# Tuning a minibinder against a DnaA C-terminal domain protein

The target is a chromosomal replication initiator DnaA C-terminal domain-containing protein from Candidatus Brocadia sapporoensis.

Target sequence: MPLKTLVADNGVVEKVLDEVARYFEVEKSRLLQRKRRLSQRARDVYMYFLREHSGLDNERIGEVFGVSSSAVTKTALRMSEQMKTQRRFKKETDQILYSVFNRLSENSLFRDFSSHKF

Starting 64-residue minibinder: MSEKQREFLELMRLFYRPVSRNESGRFEDLLERFEGATDEEERQEIMFELHRIVISYLKRRAKQ

The predicted pose of the binder on its target:
């Protein structure tokens, strides 16, 4: 999938942000802001998602969060190490992303099916 | 295809990141069939199958 298509259709990636913010009960603007201790977990999960799933490089991810690409790299490495060495942390992170996927896919699949008219 | 169907496909592609091509073969075949399909019933069947593949993949990741 070309990166241009993902960037041009930021709607789906933005919907993931909405659902991550909803999961953690934080405002999405606060999730993207630096130095927010209460939203740090949500921020880490969304940055991890972008790194692993979006096809965006670290510079583009840094633009989303207002940080440098090296800051993204450091966070990604910390998350990767925690995912490898802390079974509970990995399970929680994967379960959050699974929940986000379920909420988004059920809305699209269910609502598209029921409202599909051509 | 509808804009909602396009967004659905983008969501499936976004979350489905298998490590090998053998693992992804059916998923890619279904995407090609979806783009070529003109029957809405067939499109819906493919969407449910894509969803099942991604769900199974994410469940496997969550286990180990």
């Amino acid at each position: 999938m070309p990166l241009k298509t993902l960037v041009a259709d930021n709607g789906v990636v933005e919907k993931v942000l909405d659902e991550v913010a909803r999961y953690f009960e934080v405002e999405k603007s606060r999730l993207l802001q630096r130095k927010r201790r209460l939203s740090q977990r949500a921020r880490d999960v969304y940055m991890y998602f972008l790194r692993e799933h979006s096809g965006l490089d670290n510079e583009r991810i840094g633009e989303v969060f207002g940080v440098s690409s090296s800051a993204v790299t450091k966070t990604a490495l910390r998350m990767s190490e925690q995912m490898k060495t802390q079974r509970r942390f990995k399970k929680e992170t994967d379960q959050i992303l699974y929940s986000v996927f379920n909420r988004l896919s059920e809305n699209s699949l269910f609502r598209d099916f029921s409202s599909h008219k051509f | 295809m509808s804009e909602k169907q396009r967004e659905f496909l983008e969501l499936m592609r976004l979350f489905y990141r298998p490590v090998s091509r053998n693992e992804s073969g059916r998923f890619e075949d279904l995407l090609e069939r979806f783009e070529g399909a003109t029957d809405e019933e067939e499109r819906q069947e493919i969407m449910f199958e894509l969803h099942r593949i991604v769900i199974s993949y994410l469940k496997r990741r969550a286990k180990q």

Every structure and binding effect described here comes from computation, not experiment.

The site is mostly helical. Target V12, V16, F49, L97, Y98, F101, L104, L109 and F113 offer nonpolar surface, interspersed with polar residues such as H53 and S105. The binder meets it with helices 1 and 3. All mutations are in the binder, and each variant is built on and compared with the best design so far.

## 1. L14→K

L14, in helix 1, packs against target V13 and F49, and its backbone hydrogen-bonds to target H53. With lysine here, the variant ranks far worse. No reliable complex is predicted, probably because a charge is costly to bury against nonpolar residues.

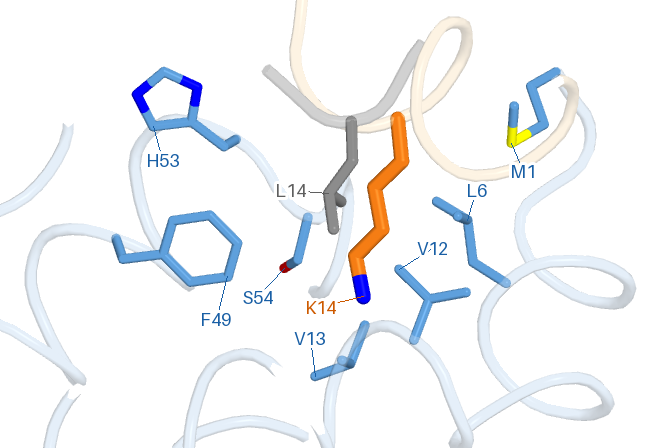
L14→K, overlaid on the earlier pose near target V13, F49 and H53, with the old side chain gray, the new one orange and target residues blue. The close-ups each come from a single predicted structure, whose polar contacts are dashed; only those that persist from model to model count as bonds in the text.

## 2. R17→A, F48→Y, H51→Y, K59→R

R17 rests on target H53 and hydrogen-bonds to its backbone. In helix 3, F48 touches target L109, H51 touches F101 and L109 and hydrogen-bonds to S105, and K59 lies against Y98.

The predicted effect is strongly negative. A17 and Y48 have no stable partners, and Y51 touches target F101 and S105 without the hydrogen bond. These losses may outweigh the new hydrogen bond from R59 to target Y98.

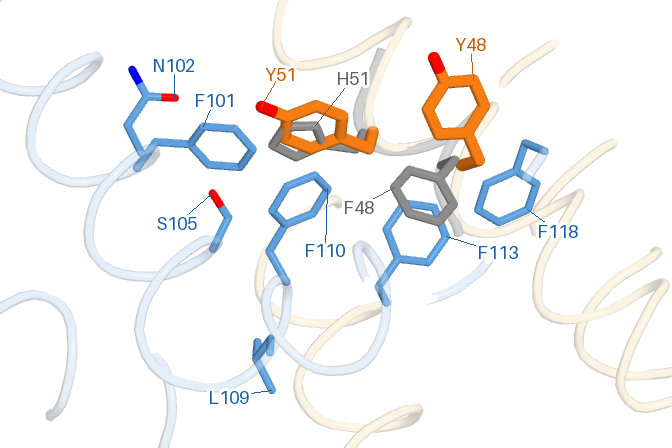
H51→Y and F48→Y beside target F101, S105 and L109.

## 3. L11→I, L58→K, R61→N, A62→Q

L11 sits among target V12, F101, L104 and S105, and L58 covers target Y98 and F101. R61 hydrogen-bonds to target Y48, H53 and, through a backbone contact, K90, while A62 grazes K91 and D94.

This variant scores far below the starting design. I11 loses target S105, K58 loses F101, N61 gives up the hydrogen bonds, and Q62 makes only glancing contacts. Both packing and polar anchoring seem to suffer.

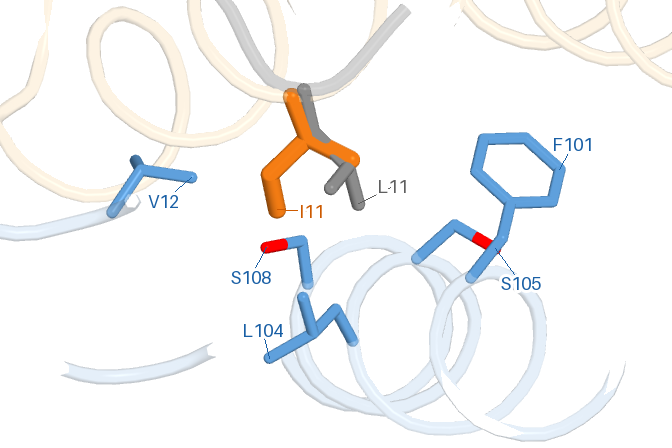
L11→I among target V12, F101, L104 and S105.

## 4. L11→M, L14→H, Q44→M, K59→V

The original side chains pack at separate places on the target: L11 around F101 and L104, L14 on V13 and F49, Q44 on F113, and K59 on Y98. Replacing them together is computed to be highly unfavorable. No dependable pose emerges. Histidine may be too polar for position 14, but its effect is not isolated.

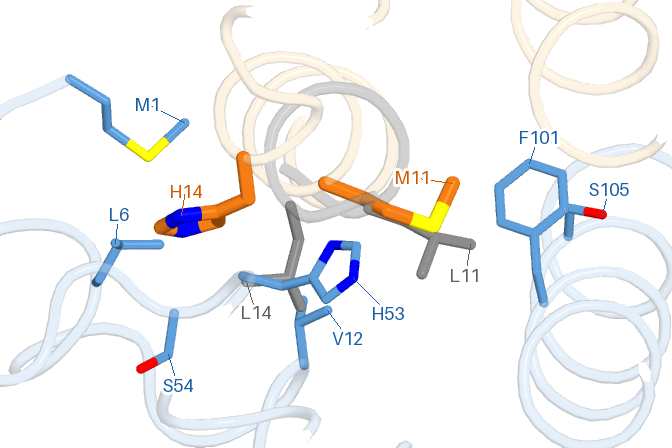
L14→H and L11→M, overlaid on the earlier pose near target V12, H53 and F101.

## 5. K59→L

K59, near the end of helix 3, packs only against target Y98. Leucine in its place is expected to reduce affinity sharply, and the binder has no convincing placement. Leucine normally packs well on aromatic rings, so the contacts do not explain this result.

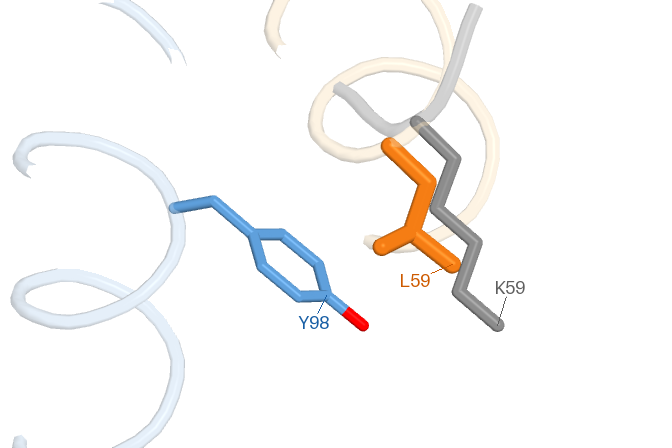
K59→L, overlaid on the earlier pose beside target Y98.

## 6. F8→Y, L11→M, E40→S, Q44→A

F8 touches target L109, L11 lies between target V12 and the F101–S105 stretch, and Q44 touches target F113. E40 has no lasting partner.

The combination ranks worse. M11 keeps leucine's partners, but Y8 moves to target S105, S108 and F110, A44 loses contact, and S40 merely brushes K117. The pose shifts, and binder M47 and F48 leave target L109. Uncovering that nonpolar residue may contribute to the decline.

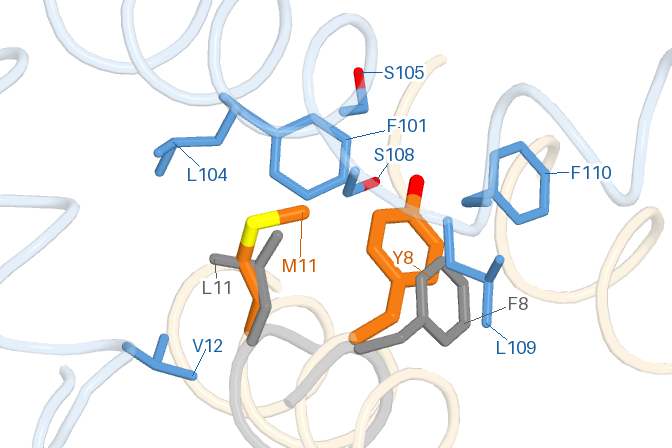
L11→M and F8→Y near target F101, S105, L109 and F110.

## 7. K4→E

K4, at the start of helix 1, lies against target D112. Reversing its charge leaves the ranking essentially unchanged, and the mutation is not kept. E4 forms a salt bridge with target R111 instead, suggesting that this edge of the site accommodates either charge.

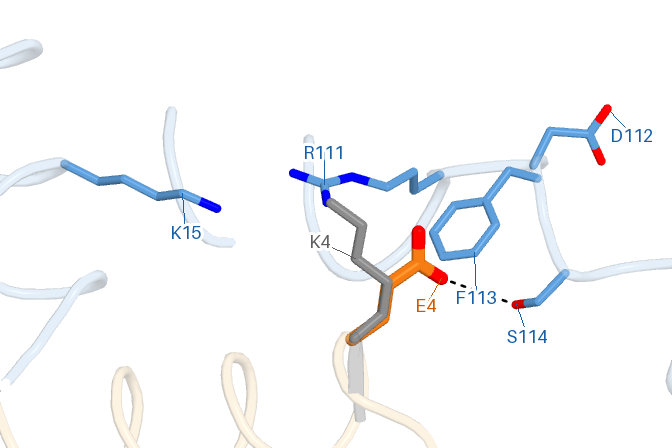
K4→E near target R111 and D112.

## 8. L14→Y, I55→A, K59→A, A62→F

L14 contacts target V13 and F49, I55 spans target Y98 and F101, K59 rests on Y98, and A62 skims K91 and D94.

The variant scores far below the best design so far. In a shifted pose, Y14 reaches target V12, V16, H53 and S54, and F62 reaches D94, Q95 and Y98. However, A55 hardly meets target F101 and A59 has no steady partner. The alanines may remove too much packing, so tyrosine cannot be judged separately.

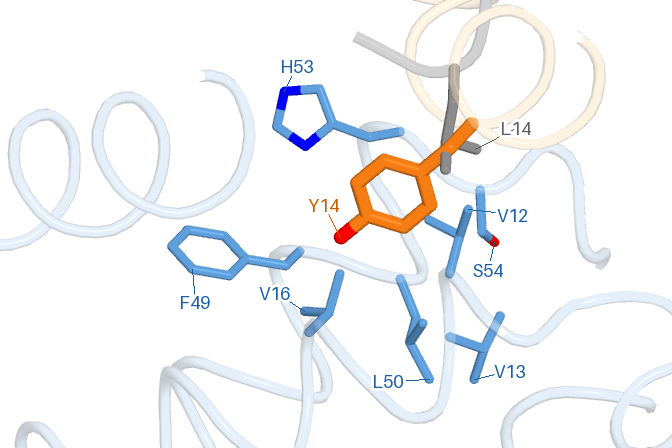
L14→Y among target V12, V16, H53 and S54.

## 9. E10→D, F15→R, L58→R, K59→R

E10 touches target V12, and F15 nestles among target V16, F49, L97 and F101. L58 and K59 share target Y98, with L58 also on F101.

These mutations are computed to be very unfavorable, and no credible complex results. A plausible cause is that the arginines at 15 and 58 bring charge into the nonpolar center of the site.

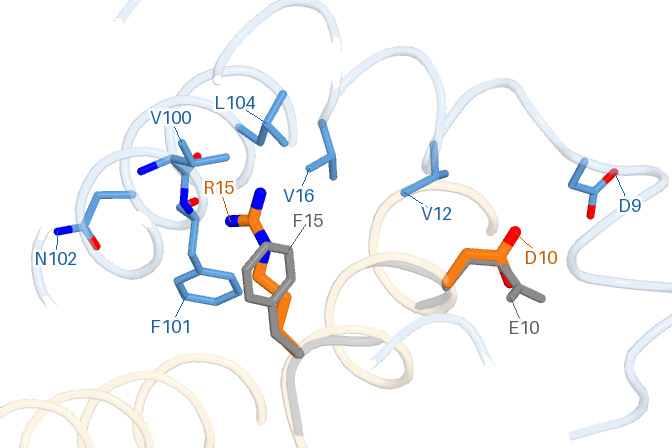
F15→R and E10→D, overlaid on the earlier pose near target V12, V16 and F101.

## 10. R6→E, L11→Q, R13→H, V54→I

R6 has no persistent target contact, and R13 only grazes target M1. L11 and V54 both pack on target F101, with L11 also reaching V12, L104 and S105.

The variant ranks far worse and has no reliable pose. Glutamine's amide may suit the surroundings of position 11 poorly, although the other mutations could contribute.

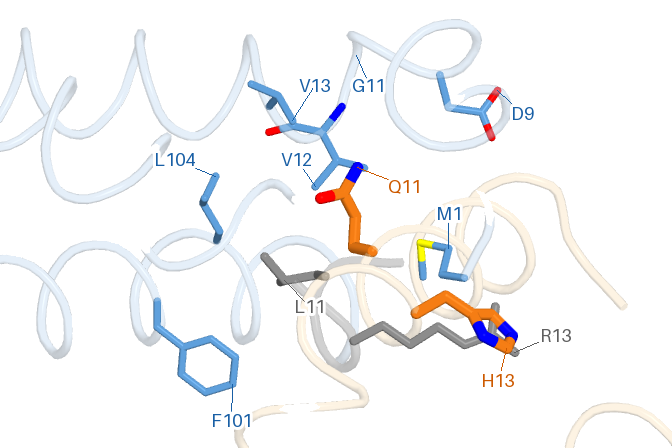
L11→Q and R13→H, overlaid on the earlier pose near target M1, V12, F101 and L104.

## 11. L11→Y

Here only L11 changes, in its niche among target V12, F101, L104 and S105. The predicted effect is strongly negative. No trustworthy pose is found, perhaps because a rigid, hydroxyl-bearing ring cannot fit where leucine does.

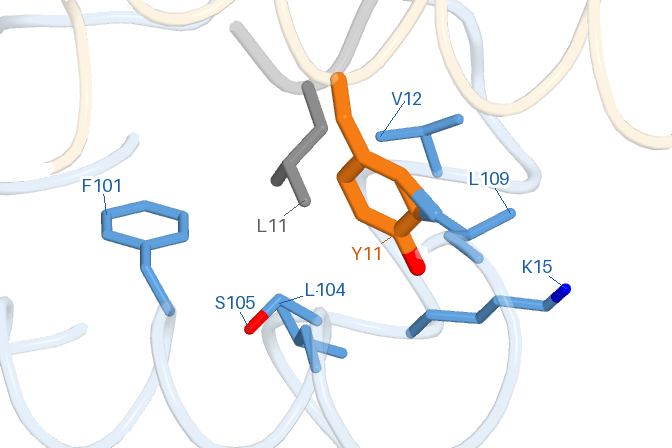
L11→Y, overlaid on the earlier pose near target V12, F101, L104 and S105.

## 12. L14→F

Phenylalanine replaces the leucine that packs on target V13 and F49. This mutation is expected to enhance affinity, and the variant becomes the best design so far.

F14 packs on target V12, V16, H53 and S54 and retains the backbone hydrogen bond to H53. The pose shifts: binder F15 gains its own backbone hydrogen bond to target H53, and binder E7 and L11 no longer pack on target V12. A broad nonpolar ring probably fills this region better than leucine. Tyrosine reaches the same residues in variant 8, but it carries a hydroxyl and comes with other mutations.

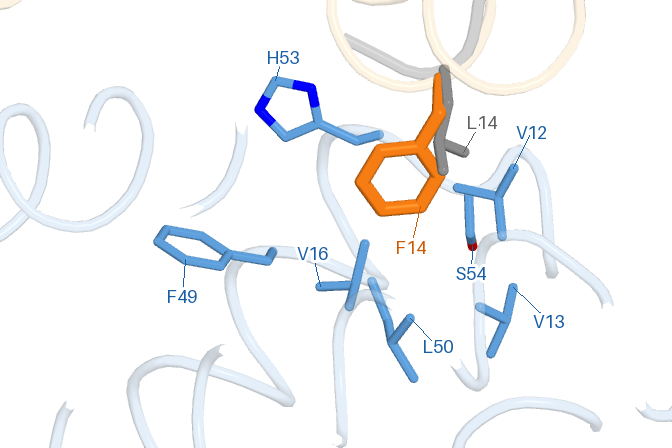
L14→F among target V12, V16, H53 and S54.

## 13. E10→Q

In the design carrying F14, E10 only skims target V12. The glutamine variant scores about the same and is not adopted. Q10 is equally peripheral, so charge here seems to matter little. The salt bridge from binder R21 to target E52 also disappears without apparent cost.

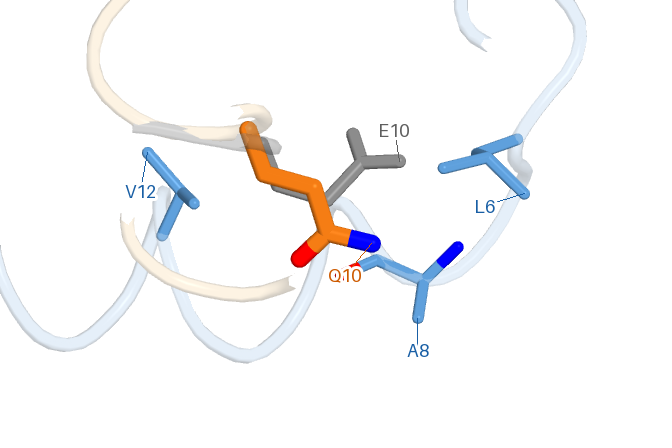
E10→Q near target L6, A8 and V12.

## 14. M12→F

Binder M12, in helix 1, packs against target F101. Phenylalanine here ranks worse. F12 keeps that contact and adds target F110, but binder F15 loses its hydrogen bond to target H53 and binder R17 leaves S54. The stiffer side chain may disturb the seating of the helix.

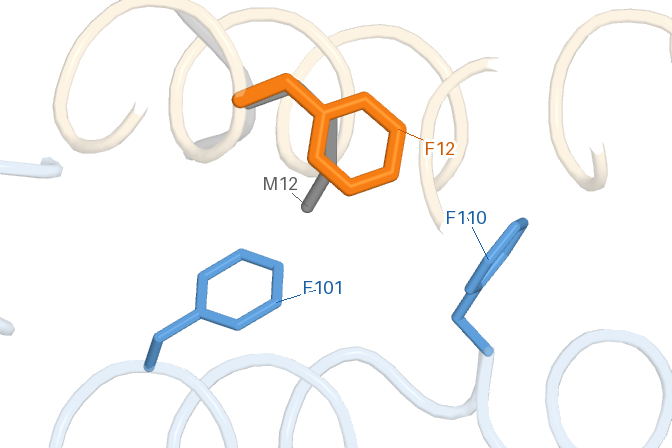
M12→F beside target F101 and F110.

## 15. F14→S

F14 covers target V12, V16, H53 and S54. Serine is computed to be far less favorable. S14 preserves the backbone hydrogen bond to target H53 but none of the packing, which suggests that the value of this position lies largely in its nonpolar bulk.

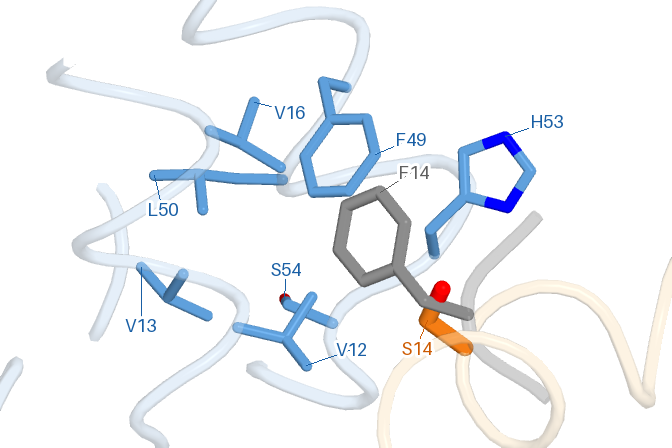
F14→S near target V12, V16, H53 and S54.

## 16. R17→K, M47→K, F48→D, H51→K

R17 packs on target H53 and S54 and hydrogen-bonds to the H53 backbone. F48 now touches target F113, H51 touches F101, and M47 has no stable partner.

The variant scores far below the best design so far. The pose shifts, K17 keeps target H53 but loses S54, and K51 moves to S105. Neither K47 nor D48 holds a target contact. Charging these formerly nonpolar positions may disrupt the interface or the binder's own fold.

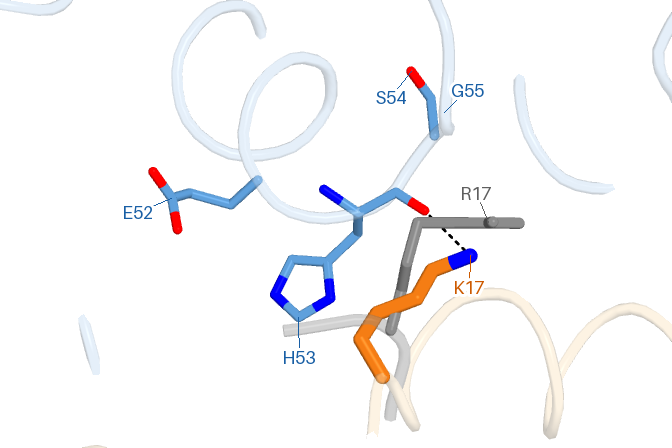
R17→K beside target E52, H53, S54 and G55.

## 17. K4→E, L11→M, H51→K, I55→Q

K4 now rests on target L109, and L11 on target L104 and S105. H51 and I55 both contact target F101.

The predicted effect is positive, and all four mutations are carried forward. E4 and M11 keep their predecessors' partners, although E4 sits near the like charge of target D112. K51 packs on target S105 and F110, while Q55 keeps F101 and adds a hydrogen bond to N102.

Glutamine can both pack and hydrogen-bond, which may suit this border of the nonpolar patch. No single mutation can take the credit, however: K4→E alone is neutral on the starting design, and M11 and K51 also occur in poorer variants.

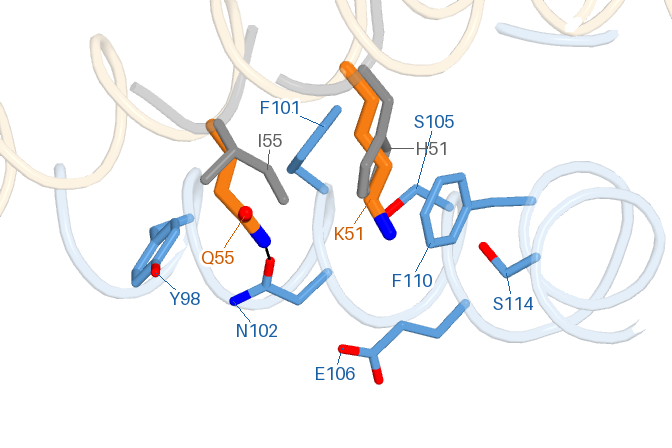
H51→K and I55→Q near target F101, N102, S105 and F110.

## What the target favors

The best design overall is variant 17, which combines K4→E, L11→M, L14→F, H51→K and I55→Q. It ranks far better than the start, and its interface is predicted with confidence.

Final sequence: MSEEQREFLEMMRFFYRPVSRNESGRFEDLLERFEGATDEEERQEIMFELKRIVQSYLKRRAKQ

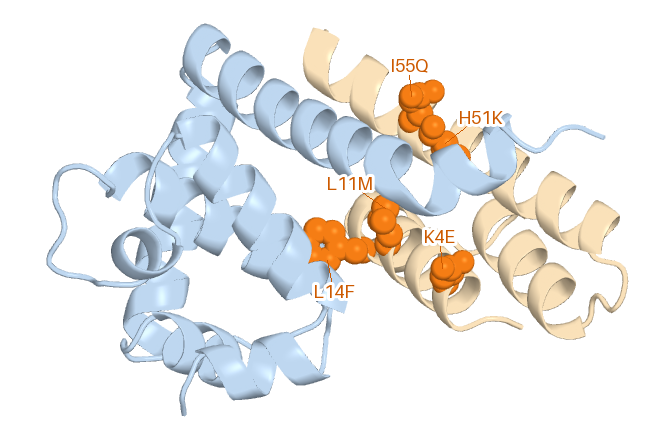
The final complex, with the target pale blue, the binder pale orange and side chains that differ from the start shown as orange spheres.

The predictions favor a nonpolar center on helix 1. The clearest preference is phenylalanine at binder position 14, against target V12, V16, H53 and S54. Beside it, F15 covers target L97, V100, F101 and L104. Position 11 accepts leucine or, in the final combination, methionine, and position 12 prefers methionine to phenylalanine.

On helix 3, V54 and L58 pack around target F101, and K59 lies on Y98. Long polar side chains line the border: binder R17 at target H53, K51 at S105 and F110, Q55 at N102, and R61 at D94. Support for these, and for F15, V54 and L58, comes only from modelled contacts and combined mutations.

Binder positions 4 and 10 appear tolerant of charge changes. The predictions argue against lysine or serine at 14, tyrosine at 11, phenylalanine at 12 and leucine at 59, and more tentatively against charge at 15, 48 or 58.